Researcher: The target is an ankyrin repeat domain-containing protein from Janthinobacterium: MFALHAAIEQMDIKAARSLLEQGANVNARDPEVGMATALHIAVDIECEDACRRYDSGDADASPVPALTKLLLDFCADPSVPDAGGKTPRDWAVERNHFQAMTLFDSQR

The starting binder is a nanobody: QVQLVESGGALVQPGGSLRLSCAASGFTFRIEIARWYRQAPGKEREWVAGMNLVKGPKSYEDSVKGRFTISRDDARNTVYLQMNSLKPEDTAVYYCNVEAGRSYWGQGTQVTVSS

Where do they meet?

Modeller: Mainly along target residues 73 to 77, where a helix runs into a loop, with further contacts at target Gly23, Asn25, Val26, Asn27 and Arg108. The nanobody uses both its CDR loops and its framework. Numbering is sequential along each chain, not an antibody scheme. All structures and outcomes here are computed predictions about the interface, not measurements.

Researcher: In CDR2, Asn52 hydrogen-bonds to the backbone of target Asp73, and Pro57 rests against target Phe74. Does Asn52→Ile + Pro57→Lys do anything to binding?

Modeller: Yes, it is predicted to weaken it, and no reliable pose emerges. Isoleucine's side chain cannot make that hydrogen bond, and lysine puts a charge beside an aromatic ring, so either could be responsible. The starting design remains the baseline.

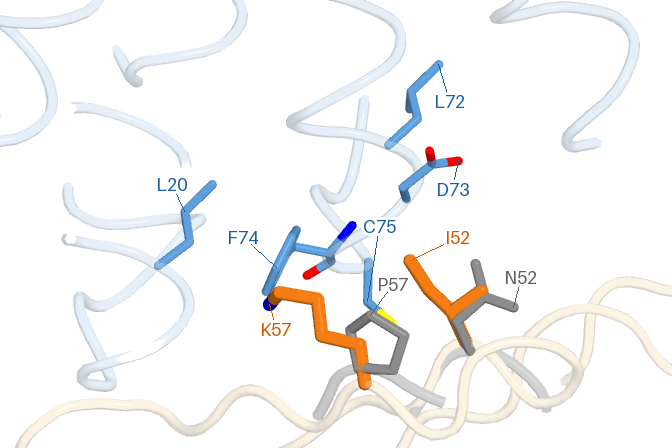
Asn52→Ile + Pro57→Lys laid onto the baseline pose near target Asp73 and Phe74, with old side chains gray, new ones orange and target residues blue. Only one of the repeated predictions is pictured each time, with dashes for its possible hydrogen bonds; only those that persist from model to model count as bonds in the text.

Researcher: Should I prioritize Pro57→Leu alone, at that same contact with target Phe74?

Modeller: Yes, predicted binding rises, and this becomes the baseline. Leu57 lies against both Asp73 and Phe74 of the target. Its longer nonpolar side chain probably covers the end of the helix better.

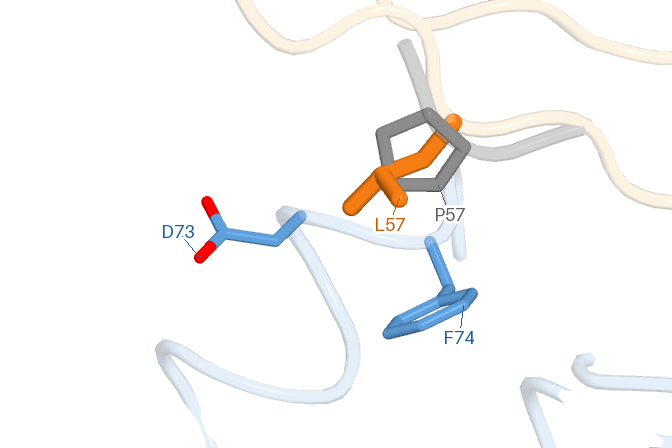
Pro57→Leu beside target Asp73 and Phe74.

Researcher: Asn52→Ser + Ser103→Gly changes the partner of target Asp73's backbone and a CDR3 residue that grazes target Arg108. Would it lose grip?

Modeller: Yes, its modelled grip loosens greatly, leaving its placement uncertain. Serine may be too short to reach the backbone as asparagine does, though the edits are not separated here.

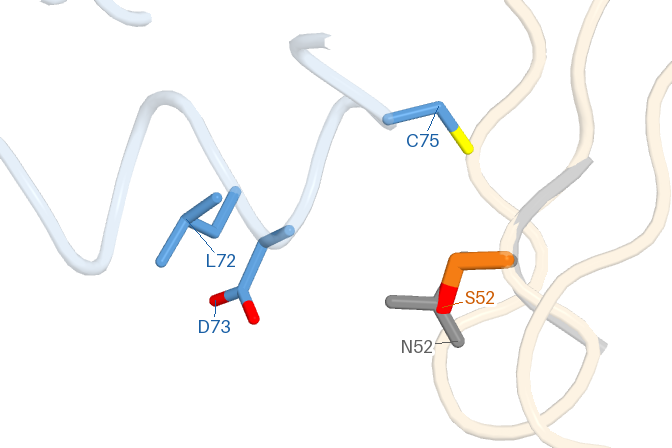
Asn52→Ser on the baseline pose, near target Leu72, Asp73 and Cys75.

Researcher: What happens with Arg35→Ile + Gly50→Trp + Lys58→Arg + Gly101→Tyr?

Modeller: In this baseline, all make only light contact: CDR1's Arg35 with target Cys75 through Pro78, CDR2's Gly50 and Lys58 with target Cys75 and Phe74 respectively, and CDR3's Gly101 with target Arg108. Predicted binding drops sharply, with no dependable pose. Tryptophan may not fit where glycine sits, and isoleucine removes a positive charge near target Asp77.

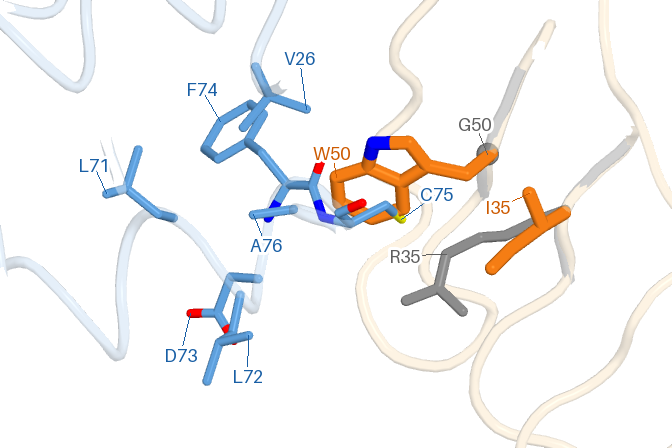
Arg35→Ile + Gly50→Trp on the baseline pose, near target Val26 and Leu71 through Ala76.

Researcher: Is the binder less sticky with Phe29→Ser + Ala34→Val + Leu57→Pro + Arg102→Glu?

Modeller: Phe29 and Ala34 in CDR1 have no lasting target contact, Leu57 covers target Asp73 and Phe74, and CDR3's Arg102 bonds backbone to backbone with target Arg108. The variant is predicted to be much less sticky, and its pose is unresolved. It undoes the helpful leucine, and losing Phe29 might also unsettle CDR1.

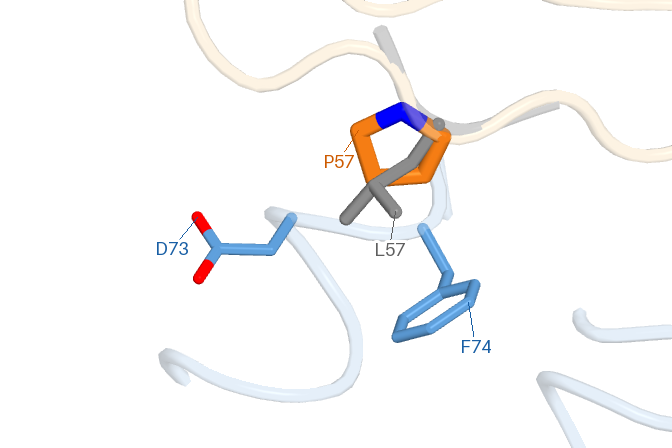
Leu57→Pro on the baseline pose, beside target Asp73 and Phe74.

Researcher: In CDR3, Glu99 lies against target Gln107, and Arg102 has that backbone bond to target Arg108. Does Glu99→His + Arg102→Trp affect binding?

Modeller: Yes, it strengthens predicted binding, and both edits join the baseline. His99 keeps the Gln107 contact and hydrogen-bonds to target Ser106's backbone, while framework Tyr37 settles against target Asp77. Trp102 only brushes Arg108. The histidine's bond may explain the gain, but neither edit is isolated.

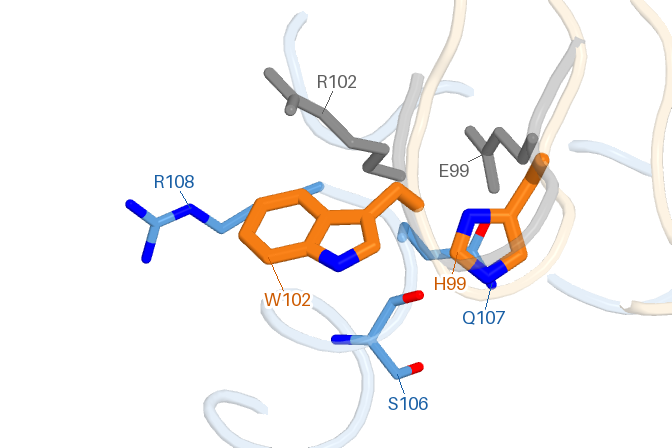
Glu99→His + Arg102→Trp beside target Ser106, Gln107 and Arg108.

Researcher: Should I prioritize Arg35→Lys + Asn52→Gly + Lys55→Phe + Ser103→Arg?

Modeller: Arg35 now hydrogen-bonds to target Gln107 and the Ala76 backbone. Asn52 bonds to target Asp73, CDR2's Lys55 forms a salt bridge with it, and Ser103 leans on target Arg108. Deprioritize this variant: computed binding falls steeply. No convincing pose remains, plausibly because so much polar pairing is disturbed together.

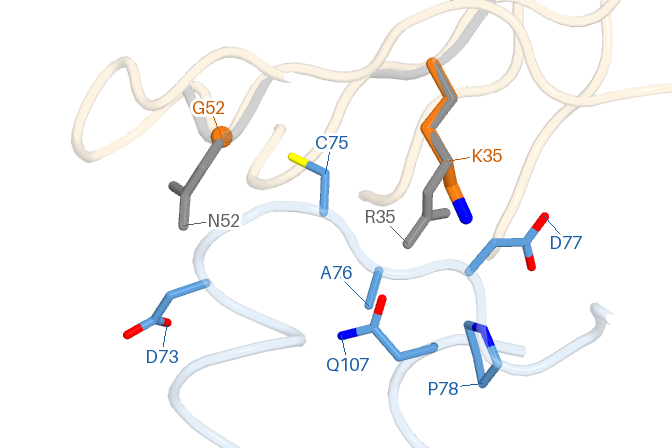
Arg35→Lys + Asn52→Gly on the baseline pose, near target Asp73, Ala76, Asp77 and Gln107.

Researcher: Arg35→Phe + Leu57→Trp + Gly101→Leu + Ser103→Leu replaces the same arginine and serine, the leucine on target Phe74, and a glycine skimming target Ser106. Would it lose grip?

Modeller: Yes, a great deal in the prediction, and it has no clear placement. Phenylalanine cannot supply arginine's hydrogen bonds, and the added bulk elsewhere may crowd the interface.

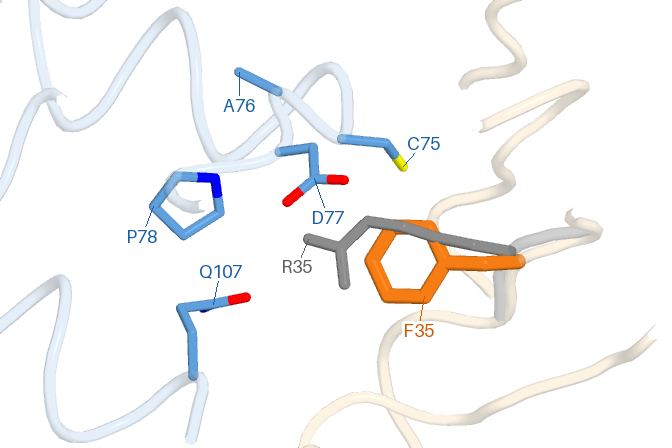
Arg35→Phe on the baseline pose, near target Cys75 through Pro78 and Gln107.

Researcher: What happens with Gly50→Leu + Lys55→Gln + Gly101→Glu + Ser103→Arg?

Modeller: The glycines lightly touch target Cys75 and Ser106, Lys55 pairs with target Asp73, and Ser103 meets target Arg108. Binding is expected to fall a long way. Without a trustworthy pose I can only suggest causes: crowding at position 50, the missing salt bridge, or repulsion between binder Arg103 and target Arg108.

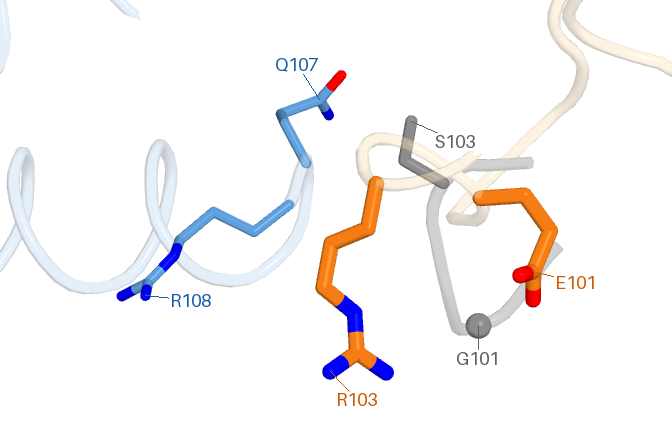
Gly101→Glu + Ser103→Arg on the baseline pose, near target Gln107 and Arg108.

Researcher: Leu57→Phe + His99→Glu alters the contacts with target Asp73 and Phe74, and with target Ser106 and Gln107. Does the binder become less sticky?

Modeller: Yes, far less by prediction, with no settled pose. A rigid ring may fit worse than leucine, and glutamate cannot donate a hydrogen bond as histidine can.

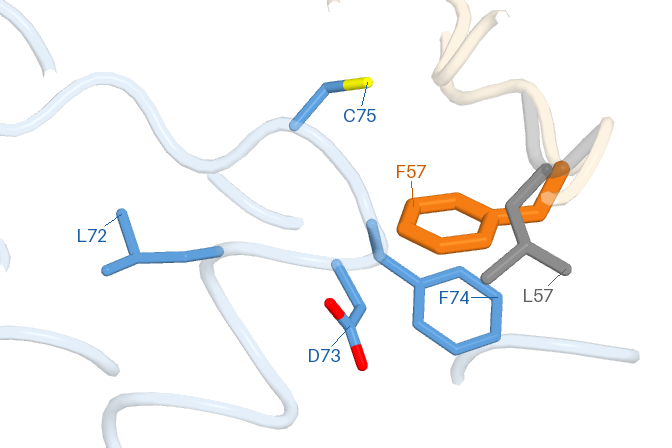
Leu57→Phe on the baseline pose, near target Leu72 through Cys75.

Researcher: Ser59 in CDR2 sits against target Val26 and hydrogen-bonds to target Phe74's backbone. Does Ser59→Ala do anything?

Modeller: Yes, it weakens modelled binding. Ala59 only grazes target Val26, Phe74 and Cys75. This edit removes just the hydroxyl, so the lost hydrogen bond is the likely cause.

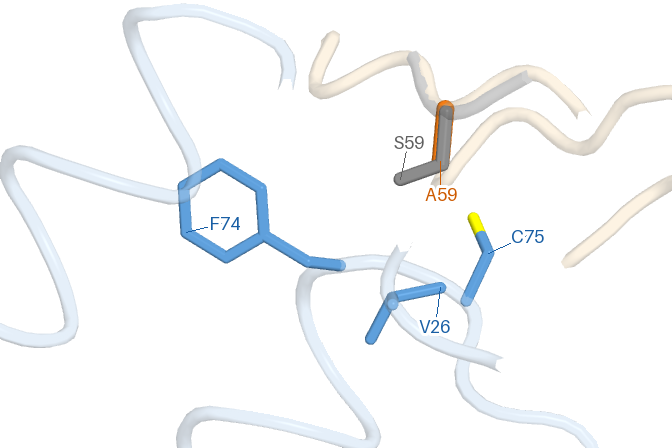
Ser59→Ala beside target Val26, Phe74 and Cys75.

Researcher: Lys55 has its salt bridge to target Asp73, while Lys58 hardly reaches target Phe74. Is Lys55→Phe + Lys58→Glu worth prioritizing?

Modeller: No, predicted binding falls heavily. Phe55 still touches Asp73 but cannot pair with its charge, Glu58 makes no lasting contact, and binder Ser59 stops resting on target Val26. The lost salt bridge probably matters, although making this loop more negative near an aspartate could add to the cost.

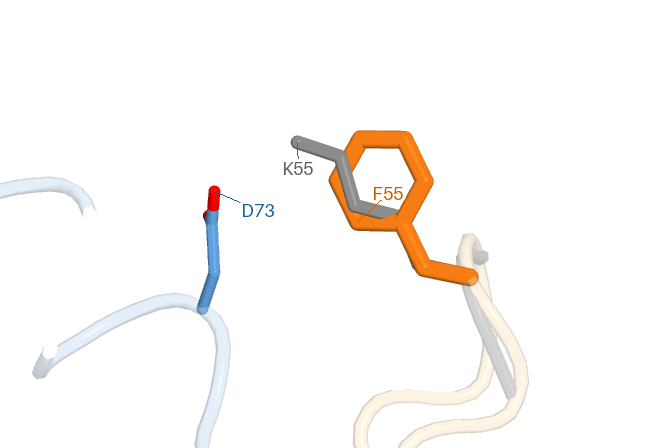
Lys55→Phe beside target Asp73.

Researcher: Would Asn52→Ser + Leu57→Pro + Ser59→Leu + Ser103→Asn lose grip?

Modeller: Those CDR2 residues hold target Asp73 and Phe74, and Ser103 contacts target Arg108. The computed grip is much looser, and the binder cannot be placed reliably. That fits the single edits, which favor leucine over proline at 57 and a hydroxyl at 59.

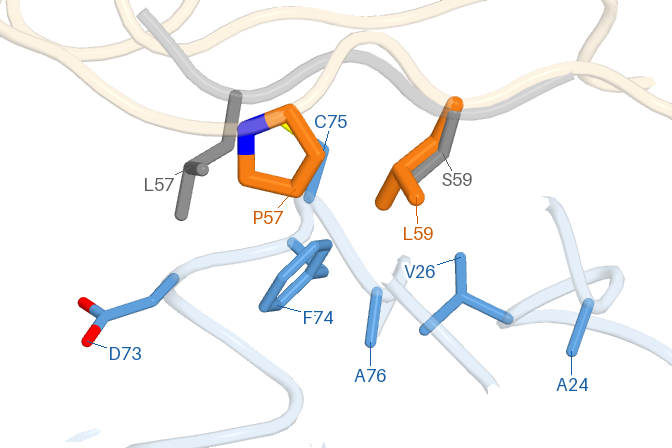
Leu57→Pro + Ser59→Leu on the baseline pose, near target Val26, Asp73 and Phe74.

Researcher: Arg35 bonds to target Ala76 and Gln107, and His99 to target Ser106. What happens with Arg35→Val + His99→Gln?

Modeller: Predicted binding goes down sharply, and the pose is uncertain. Valine has neither arginine's reach nor its hydrogen-bond donors, a plausible cause, though Gln99 may contribute.

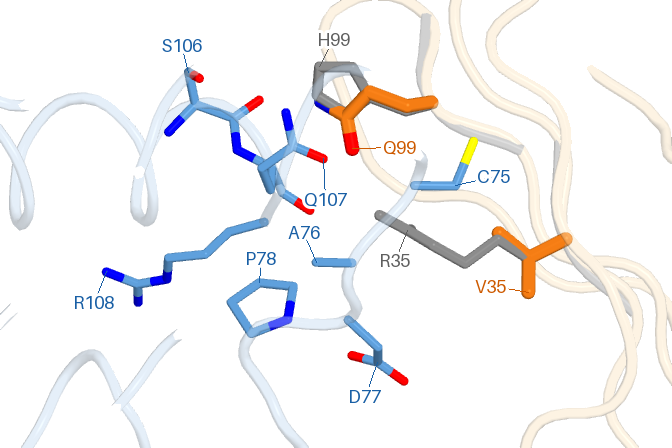
Arg35→Val + His99→Gln on the baseline pose, near target Ala76, Asp77, Ser106 and Gln107.

Researcher: His99→Glu + Ser103→Asn changes that histidine and the serine against target Arg108. Is the binder less sticky?

Modeller: Yes, it is modelled as less sticky. Glu99 touches and hydrogen-bonds to target Gln107, but the bond to target Ser106 is gone, and Asn103 scarcely meets Arg108. Either loss could matter. Since a pose survives with Glu99 here, Phe57 probably contributes to the larger drop with Leu57→Phe + His99→Glu.

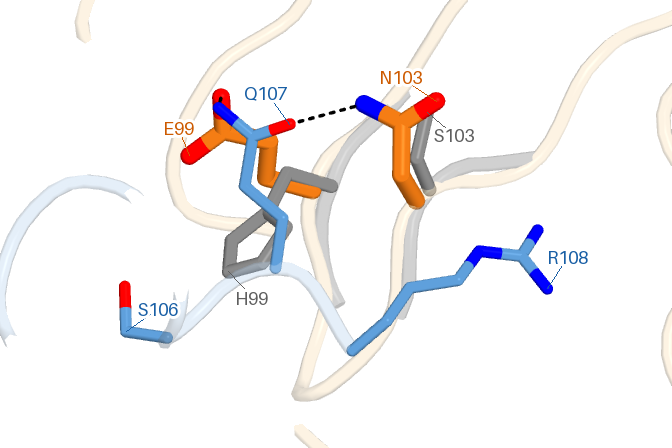
His99→Glu + Ser103→Asn beside target Ser106, Gln107 and Arg108.

Researcher: Does Glu32→Asp + Ile33→Val + Ala34→Val + Ser103→Gly change binding at all?

Modeller: In CDR1, Ile33 lies against target Cys75, while Glu32 and Ala34 have no lasting contact. Ser103 still meets target Arg108. Predicted binding strengthens greatly, and this becomes the baseline.

Val33 keeps the Cys75 contact, and the other new residues have no steady partner. The gains appear elsewhere: binder Arg35 presses against target Asp77, and binder Ala100 meets target Pro78 and makes a backbone hydrogen bond to target Ser79, though His99 stops resting on target Gln107. The loops may be seating differently, but the edited residues' own contacts don't explain the result.

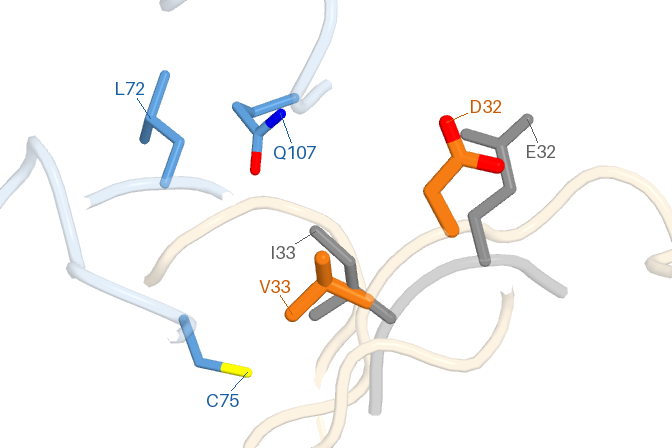
Glu32→Asp + Ile33→Val near target Leu72, Cys75 and Gln107.

Researcher: Val54 in CDR2 has no stable contact with the target. Should I prioritize Val54→Asp?

Modeller: There is no particular reason to, as predicted binding is about the same, and the baseline stays. Asp54 also finds no partner, which may be why it is tolerated, although binder Ala100 loses its bond to target Ser79.

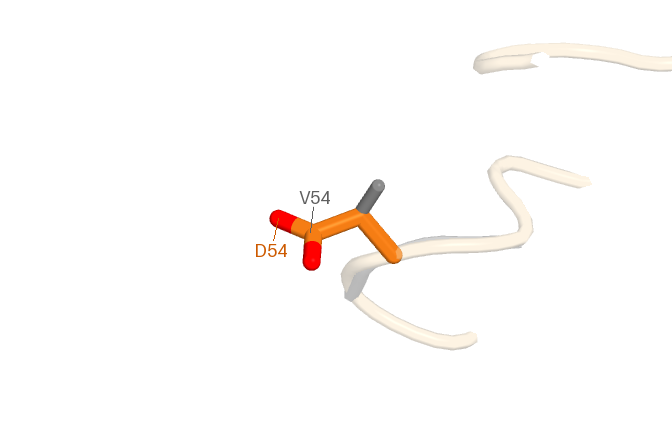
Val54→Asp, with no target residue close enough to draw.

Researcher: Gly50 just reaches target Cys75, and Ser59 bonds to target Phe74's backbone. Would Gly50→Ile + Ser59→Val lose grip?

Modeller: Yes, its predicted grip loosens severely, with no credible pose. Valine lacks the hydroxyl, and both branched side chains may need more room than the target leaves.

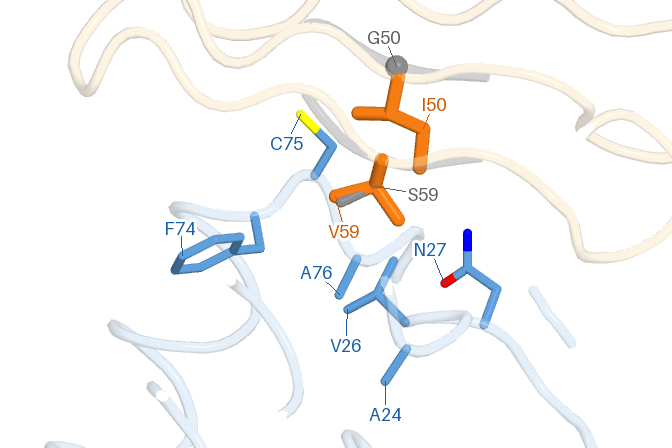
Gly50→Ile + Ser59→Val on the baseline pose, near target Val26, Phe74 and Cys75.

Researcher: Which design comes out best?

Modeller: The one carrying Glu32→Asp + Ile33→Val + Ala34→Val + Pro57→Leu + Glu99→His + Arg102→Trp + Ser103→Gly. It is predicted to bind far better than the start, with a confidently modelled interface.

Its sequence is: QVQLVESGGALVQPGGSLRLSCAASGFTFRIDVVRWYRQAPGKEREWVAGMNLVKGLKSYEDSVKGRFTISRDDARNTVYLQMNSLKPEDTAVYYCNVHAGWGYWGQGTQVTVSS

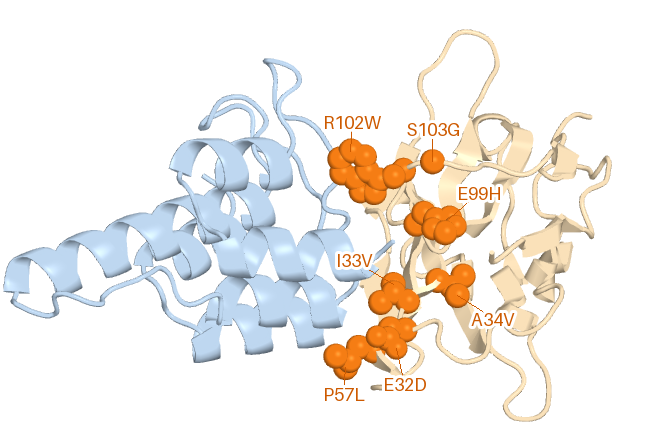
The final complex, with the target pale blue, the binder pale orange and side chains that differ from the start as orange spheres.

Researcher: What does this target want from a binder?

Modeller: The predictions favor hydrogen bonds to the target's backbone from Asp73 to Ala76, supplied by binder Asn52, Ser59 and the long Arg35, which also reaches target Asp77 and Gln107. They favor a positive Lys55 opposite target Asp73, and aliphatic side chains alongside: Leu57 on target Phe74 and Val33 on target Cys75. Of these, only Leu57 and Ser59 are supported by single edits.

In CDR3, the favored design has His99 and Gly103, with Ala100 and the aromatic Trp102 against target Pro78 and Ser79, and Trp102 also on target Arg108. The unedited framework completes the interface: Tyr37 bonds to target Asp77, Trp47 covers target Val26 and Asn27, and Asp62 and Lys65 meet target Asn25 and Gly23.

The predictions argue against removing the hydroxyl at binder position 59. On the less direct evidence of combined edits, they also discourage replacing Arg35, Asn52 or Lys55, enlarging Gly50 or Gly101, and putting an aromatic ring at 57.